# Antibody Fv changes at a barrier-to-autointegration factor-like protein

Target, from Diabrotica virgifera virgifera: MSGPTQVHENFVSEPMGLKPVTKLAGIGETLGKRLVAAGFEKAYAVLGQFLFLKKDEEHFRDWLKSTCLANSKDSSACWECLNEWCSKFLFDTNNTKIPRTSDKPTDKHENFVIEPLGEKLVTELPGIGKVHGKRLVDAGFDKAYVVLGKFLLLKKDRGLFRKWLEETCSVSSKGSLDCWNYLYDYCTNFV

Starting Fv: VH: EVQLQQSGAELVRPGSSVKISCKGSGYTFKRNTMNWVKQRPGQGLEWIGQILLSNGSTNYNGKFKGKATLTADKSSSTAYMQLSSLTSEDSAVYFCASALGEYFSKFYFWGQGTSVTVSS VL: DIVLTQSPASLTVSLGQRATISCRASESLEFLDFSLLHWYQQKPGQPPKLLIYRADSLKSGIPARFSGSGSRTDFTLTINPVEADDVATYYCQQSLKLPYTFGGGTKLEIK

The predicted pose of the binder on its target:
């Protein structure tokens, strides 16, 4: 199939912000209502699931099928839409154009807020050291973007995200707050 | 690391205009806003307005509509504020400050300030 | 516009003591489960410097003797212990609604 739809092109042209799920390619009114009923009102929540599943096409499309009864064509369109969007806004360093030339250790928060997340390791997140990072990896969260996925699935809620992070990797209260603050500011800039 | 460098002090006459610049280095202003803040001698801080550097869109404090005009040059990472019809009430230090996005902004980085003195 | 009222306007403390600065907002500053209130320090002849954001988050590089608390309409900046380098004016700022507004400032001096 040549060329993406106009819905696809519109979605990948800019940060998604608070767009409803019906702005995603493959998600029309019917599927959108089913996603809302399942707790997925905003496109960023579906992005959260996509990242949580580590961008895996088979698992994401299976999730869409089970959650909103998406057919093969629609689930493929949605995955491709999110995959291209992420390529442009979370993994493409050309979108930041923010050079950092200091040799001094840089504040983790400032680094992540001004750079695309890319394939950064979970230990590069503010508040997450080597010990806590290993626990996150053991729980299946090896990349910072997977943790971002969880943050989005929790709808950016500070209390819920911090509780989950503390329970999952035993990070301190200060560490969980630092991580949440970074992810919130990161989303303001990139999502 | 990130620096906001403002243009130098201005001594100007009532009724004239002045244009203050704020140049960023250490990052580009793609998704950031440049905000402008007024501080009269011995007094507090007033937010004047902001400009989104990616597309030039602005939001103004209504108190400064008609007084301040915000513009930006994308290629040089420079924001500008023009103050018109100057009176003694405009004598102040003016700061630029960068923030992430248009809403819910806190000001991470500040310029050194530009003193404007309106004298008859 | 959201009005921020700081108290006291001026505060004199001895080295090593606790300083407490209050900011009261004319309406709630809550968004989701956090508050959009920020604290700045301004030393004479310098621009403001961000200390605390979203009421209780310490900016990187700021000493842990600075802390923020409060929610909704009532917020507090605490400096404990106060050091000589803390002589400055402190401002709160809200970012819930445009126009962004600042409190009137609190001048801290050491006796």
């Amino acid at each position: 199939m040549s060329g993406p739809t106009q819905v696809h092109e519109n979605f990948v042209s800019e940060p998604m912000g608070l767009k409803p799920v019906t702005k995603l390619a493959g998600i029309g009114e019917t599927l959108g209502k089913r996603l809302v009923a399942a707790g997925f009102e905003k496109a960023y929540a579906v992005l959260g699931q996509f990242l949580f599943l580590k961008k895996d096409e088979e698992h994401f499309r299976d999730w869409l099928k089970s959650t909103c009864l998406a057919n093969s064509k629609d689930s493929s369109a949605c995955w491709e839409c999110l995959n291209e969007w992420c390529s442009k806004f979370l993994f493409d360093t050309n979108n930041t154009k923010i050079p950092r030339t200091s040799d001094k250790p840089t504040d983790k928060h400032e680094n992540f807020v001004i750079e695309p997340l890319g394939e950064k390791l979970v230990t590069e997140l503010p508040g997450i050291g080597k010990v806590h990072g290993k626990r996150l990896v053991d729980a299946g969260f090896d990349k910072a973007y997977v943790v971002l996925g969880k943050f989005l699935l929790l709808k950016k809620d500070r209390g819920l995200f911090r509780k989950w992070l503390e329970e999952t990797c035993s990070v301190s209260s200060k560490g969980s707050l630092d991580c949440w603050n970074y992810l919130y500011d990161y989303c303001t800039n990139f999502v | 690391e990130v620096q906001l460098q403002q243009s130098g002090a201005e001594l100007v006459r009532p009724g004239s205009s002045v244009k203050i610049s704020c140049k960023g280095s250490g990052y580009t202003f793609k998704r950031n806003t440049m905000n402008w803040v007024k501080q009269r001698p011995g007094q507090g801080l007033e937010w004047i307005g902001q400009i989104l550097l990616s597309n030039g869109s602005t939001n103004y404090n209504g108190k400064f509509k008609g007084k301040a005009t915000l513009t930006a040059d994308k290629s040089s990472s420079t924001a500008y504020m023009q103050l018109s019809s100057l009176t003694s009430e405009d004598s102040a230090v003016y700061f630029c400050a960068s923030a992430l996005g248009e809403y819910f902004s806190k000001f991470y980085f500040w310029g050194q300030g530009t003193s404007v003195t309106v004298s008859s | 516009d959201i009005v921020l009222t700081q108290s006291p306007a001026s505060l004199t403390v001895s080295l090593g003591q606790r300083a407490t600065i209050s900011c009261r907002a004319s309406e709630s500053l809550e968004f989701l489960d956090f508050s959009l209130l920020h604290w700045y320090q301004q030393k004479p002849g310098q621009p403001p410097k961000l200390l605390i954001y979203r009421a209780d988050s310490l900016k990187s590089g700021i000493p842990a003797r600075f802390s923020g608390s409060g929610s909704r309409t009532d917020f507090t900046l605490t400096i404990n212990p106060v050091e000589a380098d803390d002589v400055a004016t402190y401002y709160c700022q809200q970012s819930l609604k445009l126009p962004y507004t600042f409190g009137g400032g609190t001048k801290l001096e050491i006796k």

The site combined helical target residues, including Val113, Arg158, Trp180, Asn181, Tyr184, Asp185 and Asn189, with the loop residues Asp107 and Asp157. Numbering is sequential along each chain, and residues without a VH or VL label belong to the target. All structures and binding outcomes were computed, not measured. Each mutant was compared with the baseline, the best design up to that point.

## VL R54S

With R54S in CDR-L2, the Fv was predicted to grip the target less well. VL Arg54 had packed on Trp180, hydrogen-bonded to Asn181 and formed a salt bridge with Asp185. The mutant could not be placed reliably, but serine presumably lacked the reach and charge for that role.

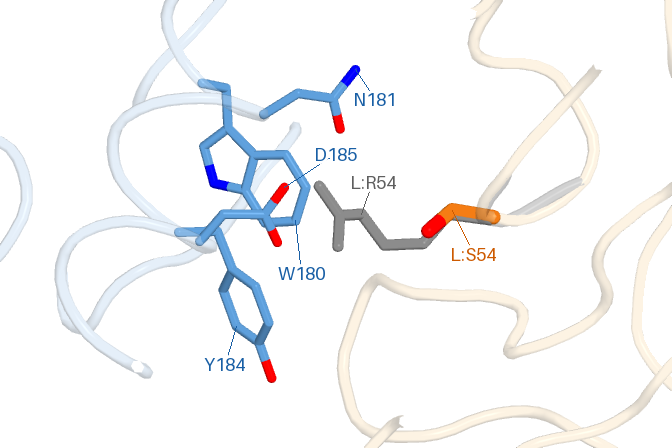
VL R54S overlaid on the baseline pose, with the old side chain gray, the new one orange, and target Trp180, Asn181, Tyr184 and Asp185 blue. In every panel, a dashed line is a polar contact in that particular model; the description keeps to bonds found in a majority of the models.

## VH L100N

Predicted affinity went down with L100N in CDR-H3. VH Leu100 had rested against Val113, and the mutant's pose was uncertain. A polar amide was probably a poor substitute at this hydrophobic contact.

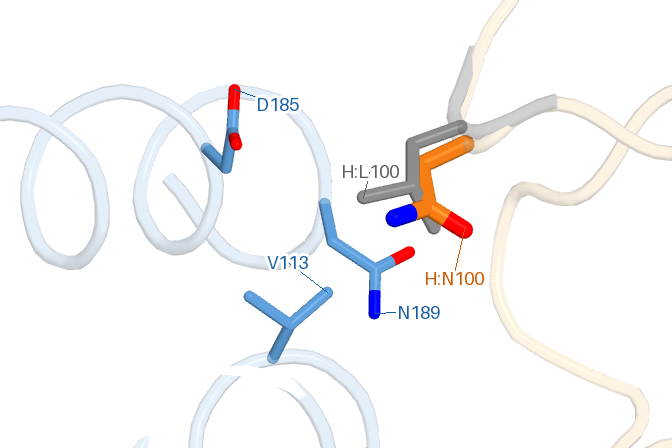
VH L100N overlaid on the baseline pose near Val113, Asp185 and Asn189.

## VH K30V, VH K106H and VL D33Q

These changes brought a predicted loss in affinity. VH Lys30 had grazed Asn95, VH Lys106 had paired with Asp185, and VL Asp33 had hydrogen-bonded to the Arg158 and Gly159 backbone. No dependable pose emerged, and no single change could be blamed.

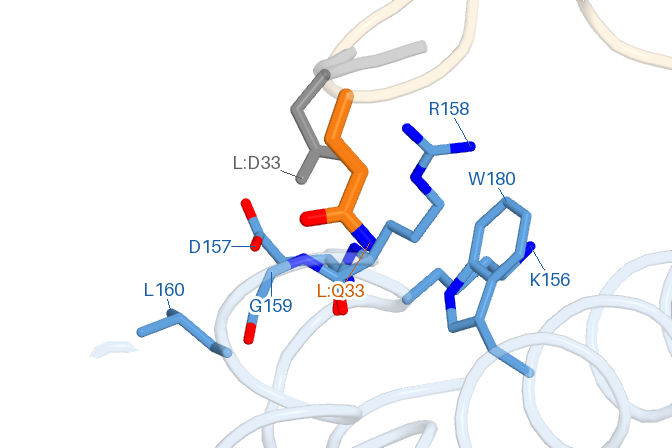
VL D33Q overlaid on the baseline pose near Asp157, Arg158 and Gly159.

## VL S57Q

S57Q in CDR-L2 weakened the modelled grip. VL Ser57 had hydrogen-bonded to Asn181. Glutamine can form such bonds too, but may have been too long here; the mutant's placement was too uncertain to tell.

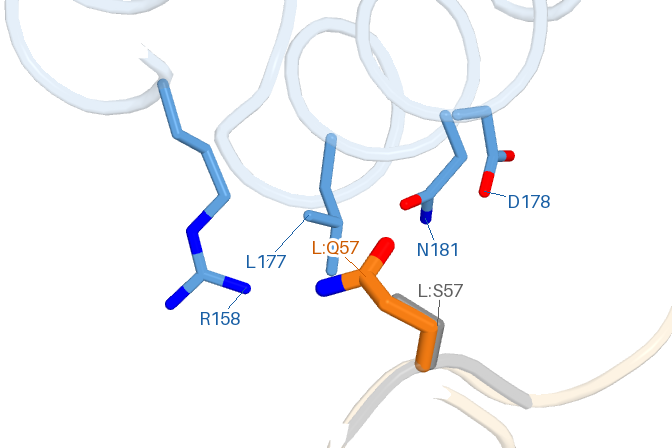
VL S57Q overlaid on the baseline pose near Leu177, Asp178 and Asn181.

## VL F31Y

Predicted affinity went up with F31Y in CDR-L1, and this mutant became the baseline. Both rings only brushed Tyr184, while VH Phe109 lost its packing on Glu110. The added hydroxyl may have suited a partly exposed position, but the contacts did not explain the gain.

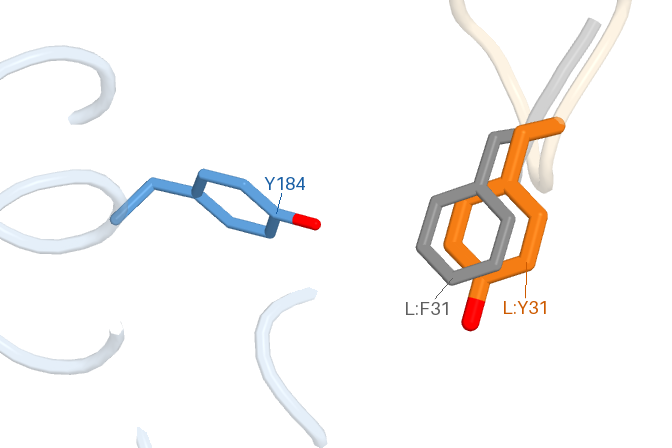
VL F31Y beside Tyr184.

## VL S35A

After S35A in CDR-L1, computed affinity was about level with the baseline, which was retained. Neither residue touched the target consistently, so the hydroxyl appeared dispensable. Elsewhere, VL Arg54 gained a hydrogen bond to the Asn181 backbone and VL Lys59 a salt bridge with Glu110, without evident benefit.

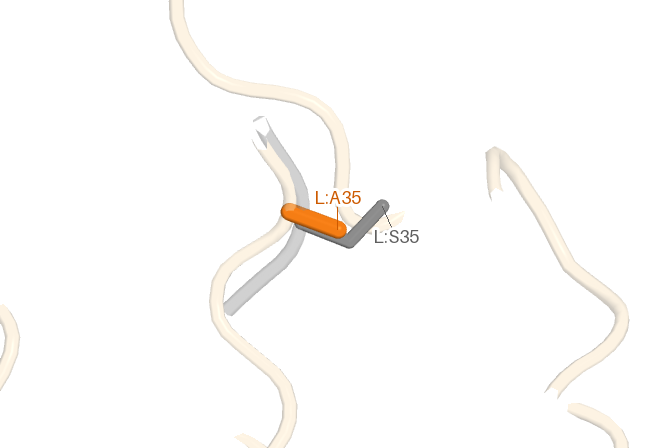
VL S35A, with no target residue close enough to draw.

## VH F29V, VL D33Q and VL Y53L

This mutant was predicted to hold the target less tightly. VL Gln33 replaced a like-charge approach to Asp157 with a hydrogen bond, but lost the Gly159 bond and the packing on Arg158. Framework VL Leu53 still packed on Asn181, and VH Val29 grazed Thr96, whereas phenylalanine had made no steady contact. Removing aromatic bulk may have outweighed the charge relief.

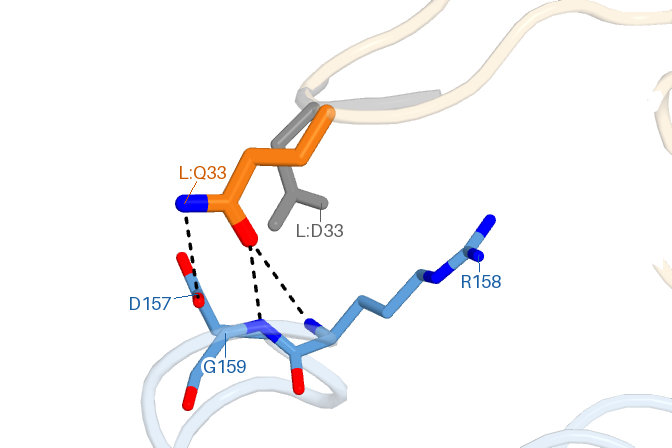
VL D33Q beside Asp157, Arg158 and Gly159.

## VH E102K, VL D33S and VL L36A

Computed affinity rose with these changes, and all were carried forward. VL Ser33 removed the like-charge pairing, hydrogen-bonded to Asp157 and, unlike glutamine, kept the packing on Arg158. Both it and VL Leu32 bonded to Arg158 through their backbones. VH 102 and VL 36 had no steady contacts before or after. A small, neutral residue plausibly suited this spot, although its contribution was not isolated.

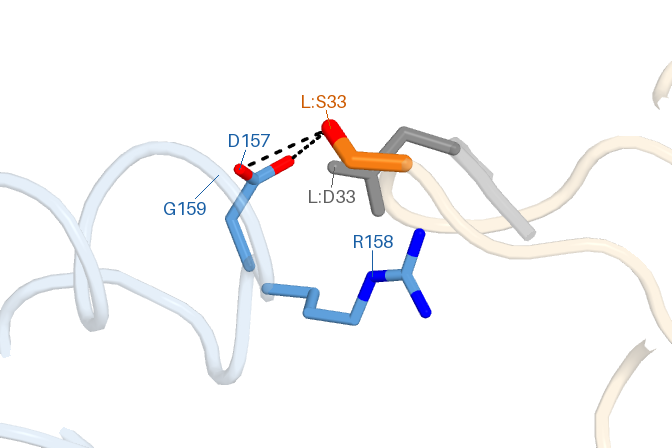
VL D33S beside Asp157, Arg158 and Gly159.

## VH L53P, VL L32E and VL S35A

This combination showed a predicted drop in affinity. The pose shifted, and VL Glu32 lacked leucine's backbone bond to Arg158. VL Ser33 lost its bond to Asp157, while VH Lys30 and VH Arg31 stopped packing on Phe190 and Asn189. VH 53 and VL 35 stayed out of steady contact, though proline may have reshaped CDR-H2.

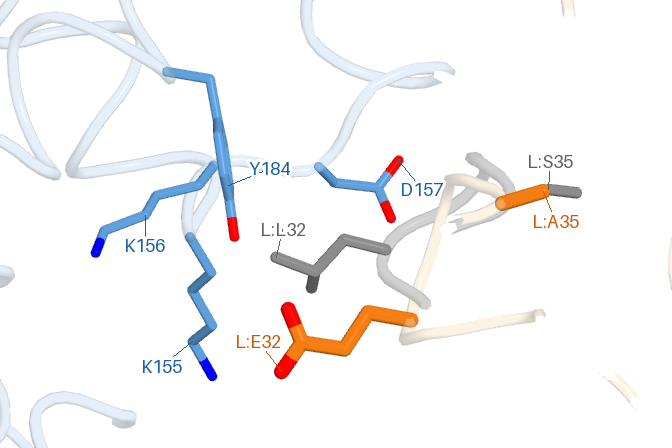
VL L32E and S35A near Lys155, Lys156, Asp157 and Tyr184.

## VH Y108R

With Y108R in CDR-H3, the modelled grip was about the same, and the change was not kept. VH Tyr108 had no steady contact in this baseline, whereas arginine formed a salt bridge with Glu110. The cost of taking both charges out of water may have offset their attraction.

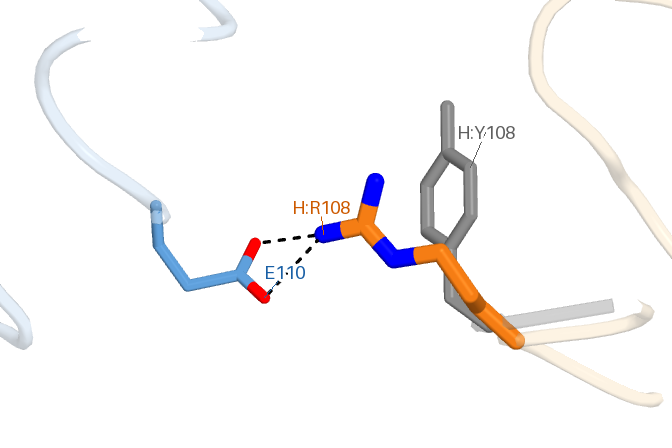
VH Y108R beside Glu110.

## VH F104L, VL L32A and VL F34N

Predicted affinity fell sharply with these changes, and no reliable pose was found. VL Phe34 had packed against Arg158, Trp180 and Tyr184, VH Phe104 had brushed Tyr184, and VL Leu32 had made a backbone bond to Arg158. Replacing the VL Phe34 ring with a small polar group was the likeliest cause, though it was not tested alone.

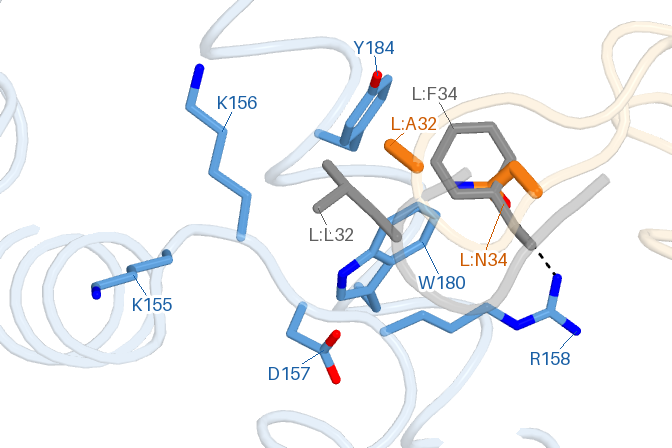
VL F34N and L32A near Asp157, Arg158, Trp180 and Tyr184.

## VH T28I, VH K106P and VL L32E

These changes gave a predicted gain in affinity and formed the new baseline. VH Ile28 grazed Val113, where threonine had grazed Ile114. VH Pro106 gave up the Asp185 salt bridge, and VL Glu32 the backbone bond to Arg158. VL Ser33 traded its Asp157 bond for packing and now bonded to the Arg158 backbone, while VL Phe34 lost contact with Arg158.

The contacts did not account for the gain, although proline may have stiffened CDR-H3 favorably. L32E had now appeared in both a weaker and a stronger predicted binder, leaving its own effect unresolved.

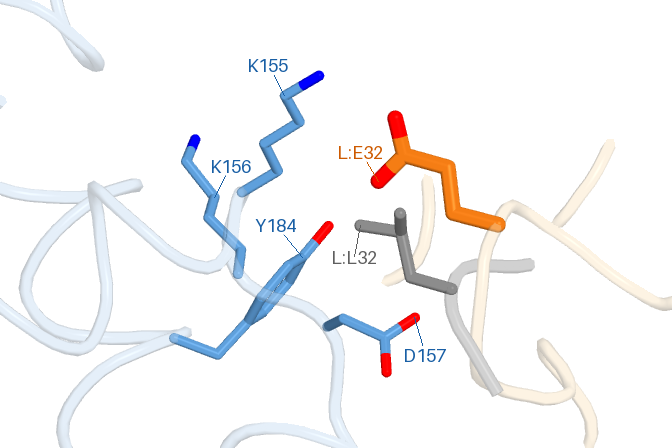
VL L32E near Lys155, Lys156, Asp157 and Tyr184.

## VH Y27S

Y27S in CDR-H1 left the predicted grip roughly unchanged and was not adopted. VH Tyr27 had packed on Val113 and Ile114; serine kept only Ile114, while VH Phe109 regained contact with Glu110. The ring therefore seemed nonessential.

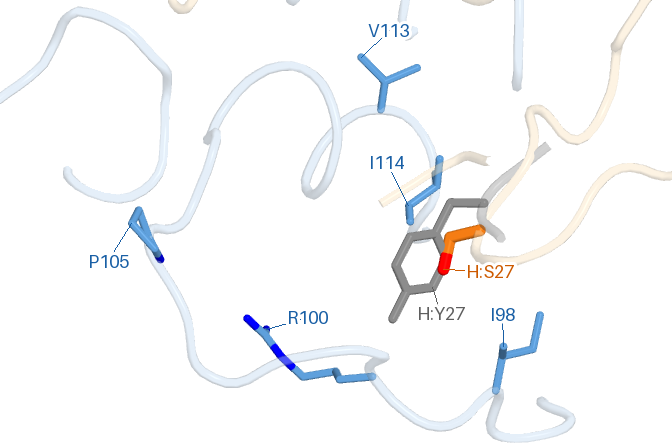
VH Y27S near Arg100, Pro105, Val113 and Ile114.

## VH F104P, VL F34Y and VL D56N

Computed affinity declined with this set. VL Tyr34 kept the aromatic packing and added a hydrogen bond to Tyr184, but VL Asn56 reduced the Arg158 salt bridge to a hydrogen bond. VH Pro104 no longer brushed Tyr184. Although VH Tyr103 gained packing on Thr188, CDR-H1 lost its Asn189 backbone bonds and the VH Phe29 contact with Val113. Either the lost charge or an altered CDR-H3 could have been responsible.

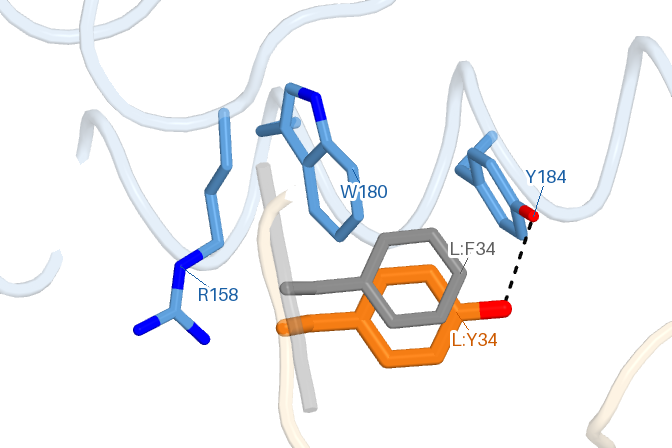
VL F34Y beside Arg158, Trp180 and Tyr184.

## VH K30T, VH S54G and VL S33D

This mutant showed a predicted loss in affinity. VL Asp33 restored the Gly159 bond but again placed a negative charge near Asp157. VH Thr30 lost lysine's packing on Phe190 and backbone bond to Asn189, while VH 54 remained out of steady contact. The pose shifted, and VH Arg31 also lost its Asn189 bond. Both repulsion and a loosened CDR-H1 may have contributed.

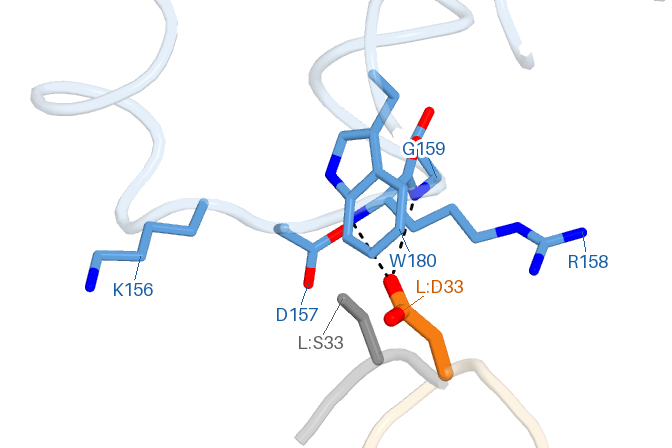
VL S33D beside Asp157, Arg158 and Gly159.

## The resulting design

The best design carried VH T28I, E102K and K106P with VL F31Y, L32E, D33S and L36A. It was predicted to bind far better than the starting Fv, with moderate confidence in the modelled interface.

Final Fv: VH: EVQLQQSGAELVRPGSSVKISCKGSGYIFKRNTMNWVKQRPGQGLEWIGQILLSNGSTNYNGKFKGKATLTADKSSSTAYMQLSSLTSEDSAVYFCASALGKYFSPFYFWGQGTSVTVSS VL: DIVLTQSPASLTVSLGQRATISCRASESLEYESFSALHWYQQKPGQPPKLLIYRADSLKSGIPARFSGSGSRTDFTLTINPVEADDVATYYCQQSLKLPYTFGGGTKLEIK

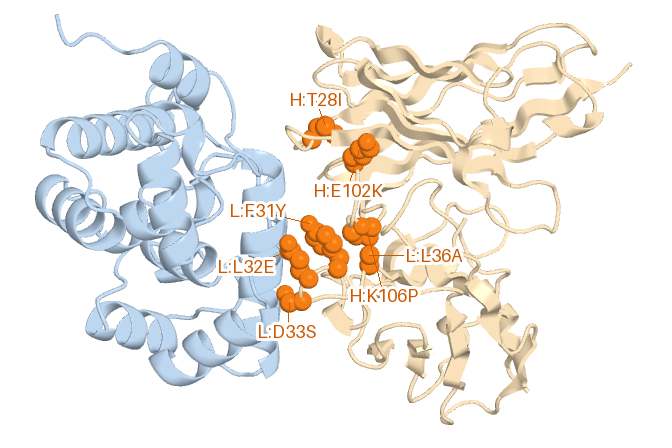
The final complex, with the target pale blue, the Fv pale orange and side chains that differ from the start as orange spheres.

## What the predictions favored

The clearest preferences, drawn from single changes, were arginine at VL 54 against Trp180, Asn181 and Asp185, a small hydrogen-bonding residue at VL 57 beside Asn181, and hydrophobic leucine at VH 100, which finally packed on Asp185, Thr188 and Asn189. Tyrosine was preferred to phenylalanine at VL 31.

Combined changes gave less direct support for an aromatic ring at VL 34 against Trp180 and Tyr184, an acid at VL 56 opposite Arg158, and a small neutral residue at VL 33. They also favored keeping CDR-H1 seated, with VH Phe29 on Phe112 and Val113, VH Lys30 on Phe190, and the VH 30 and 31 backbone bonded to Asn189.

The predictions argued against shortening VL 54, lengthening VL 57 and making VH 100 polar, and more tentatively against an acid at VL 33 or losing the VL 34 ring. An added salt bridge to Glu110 brought no clear predicted benefit.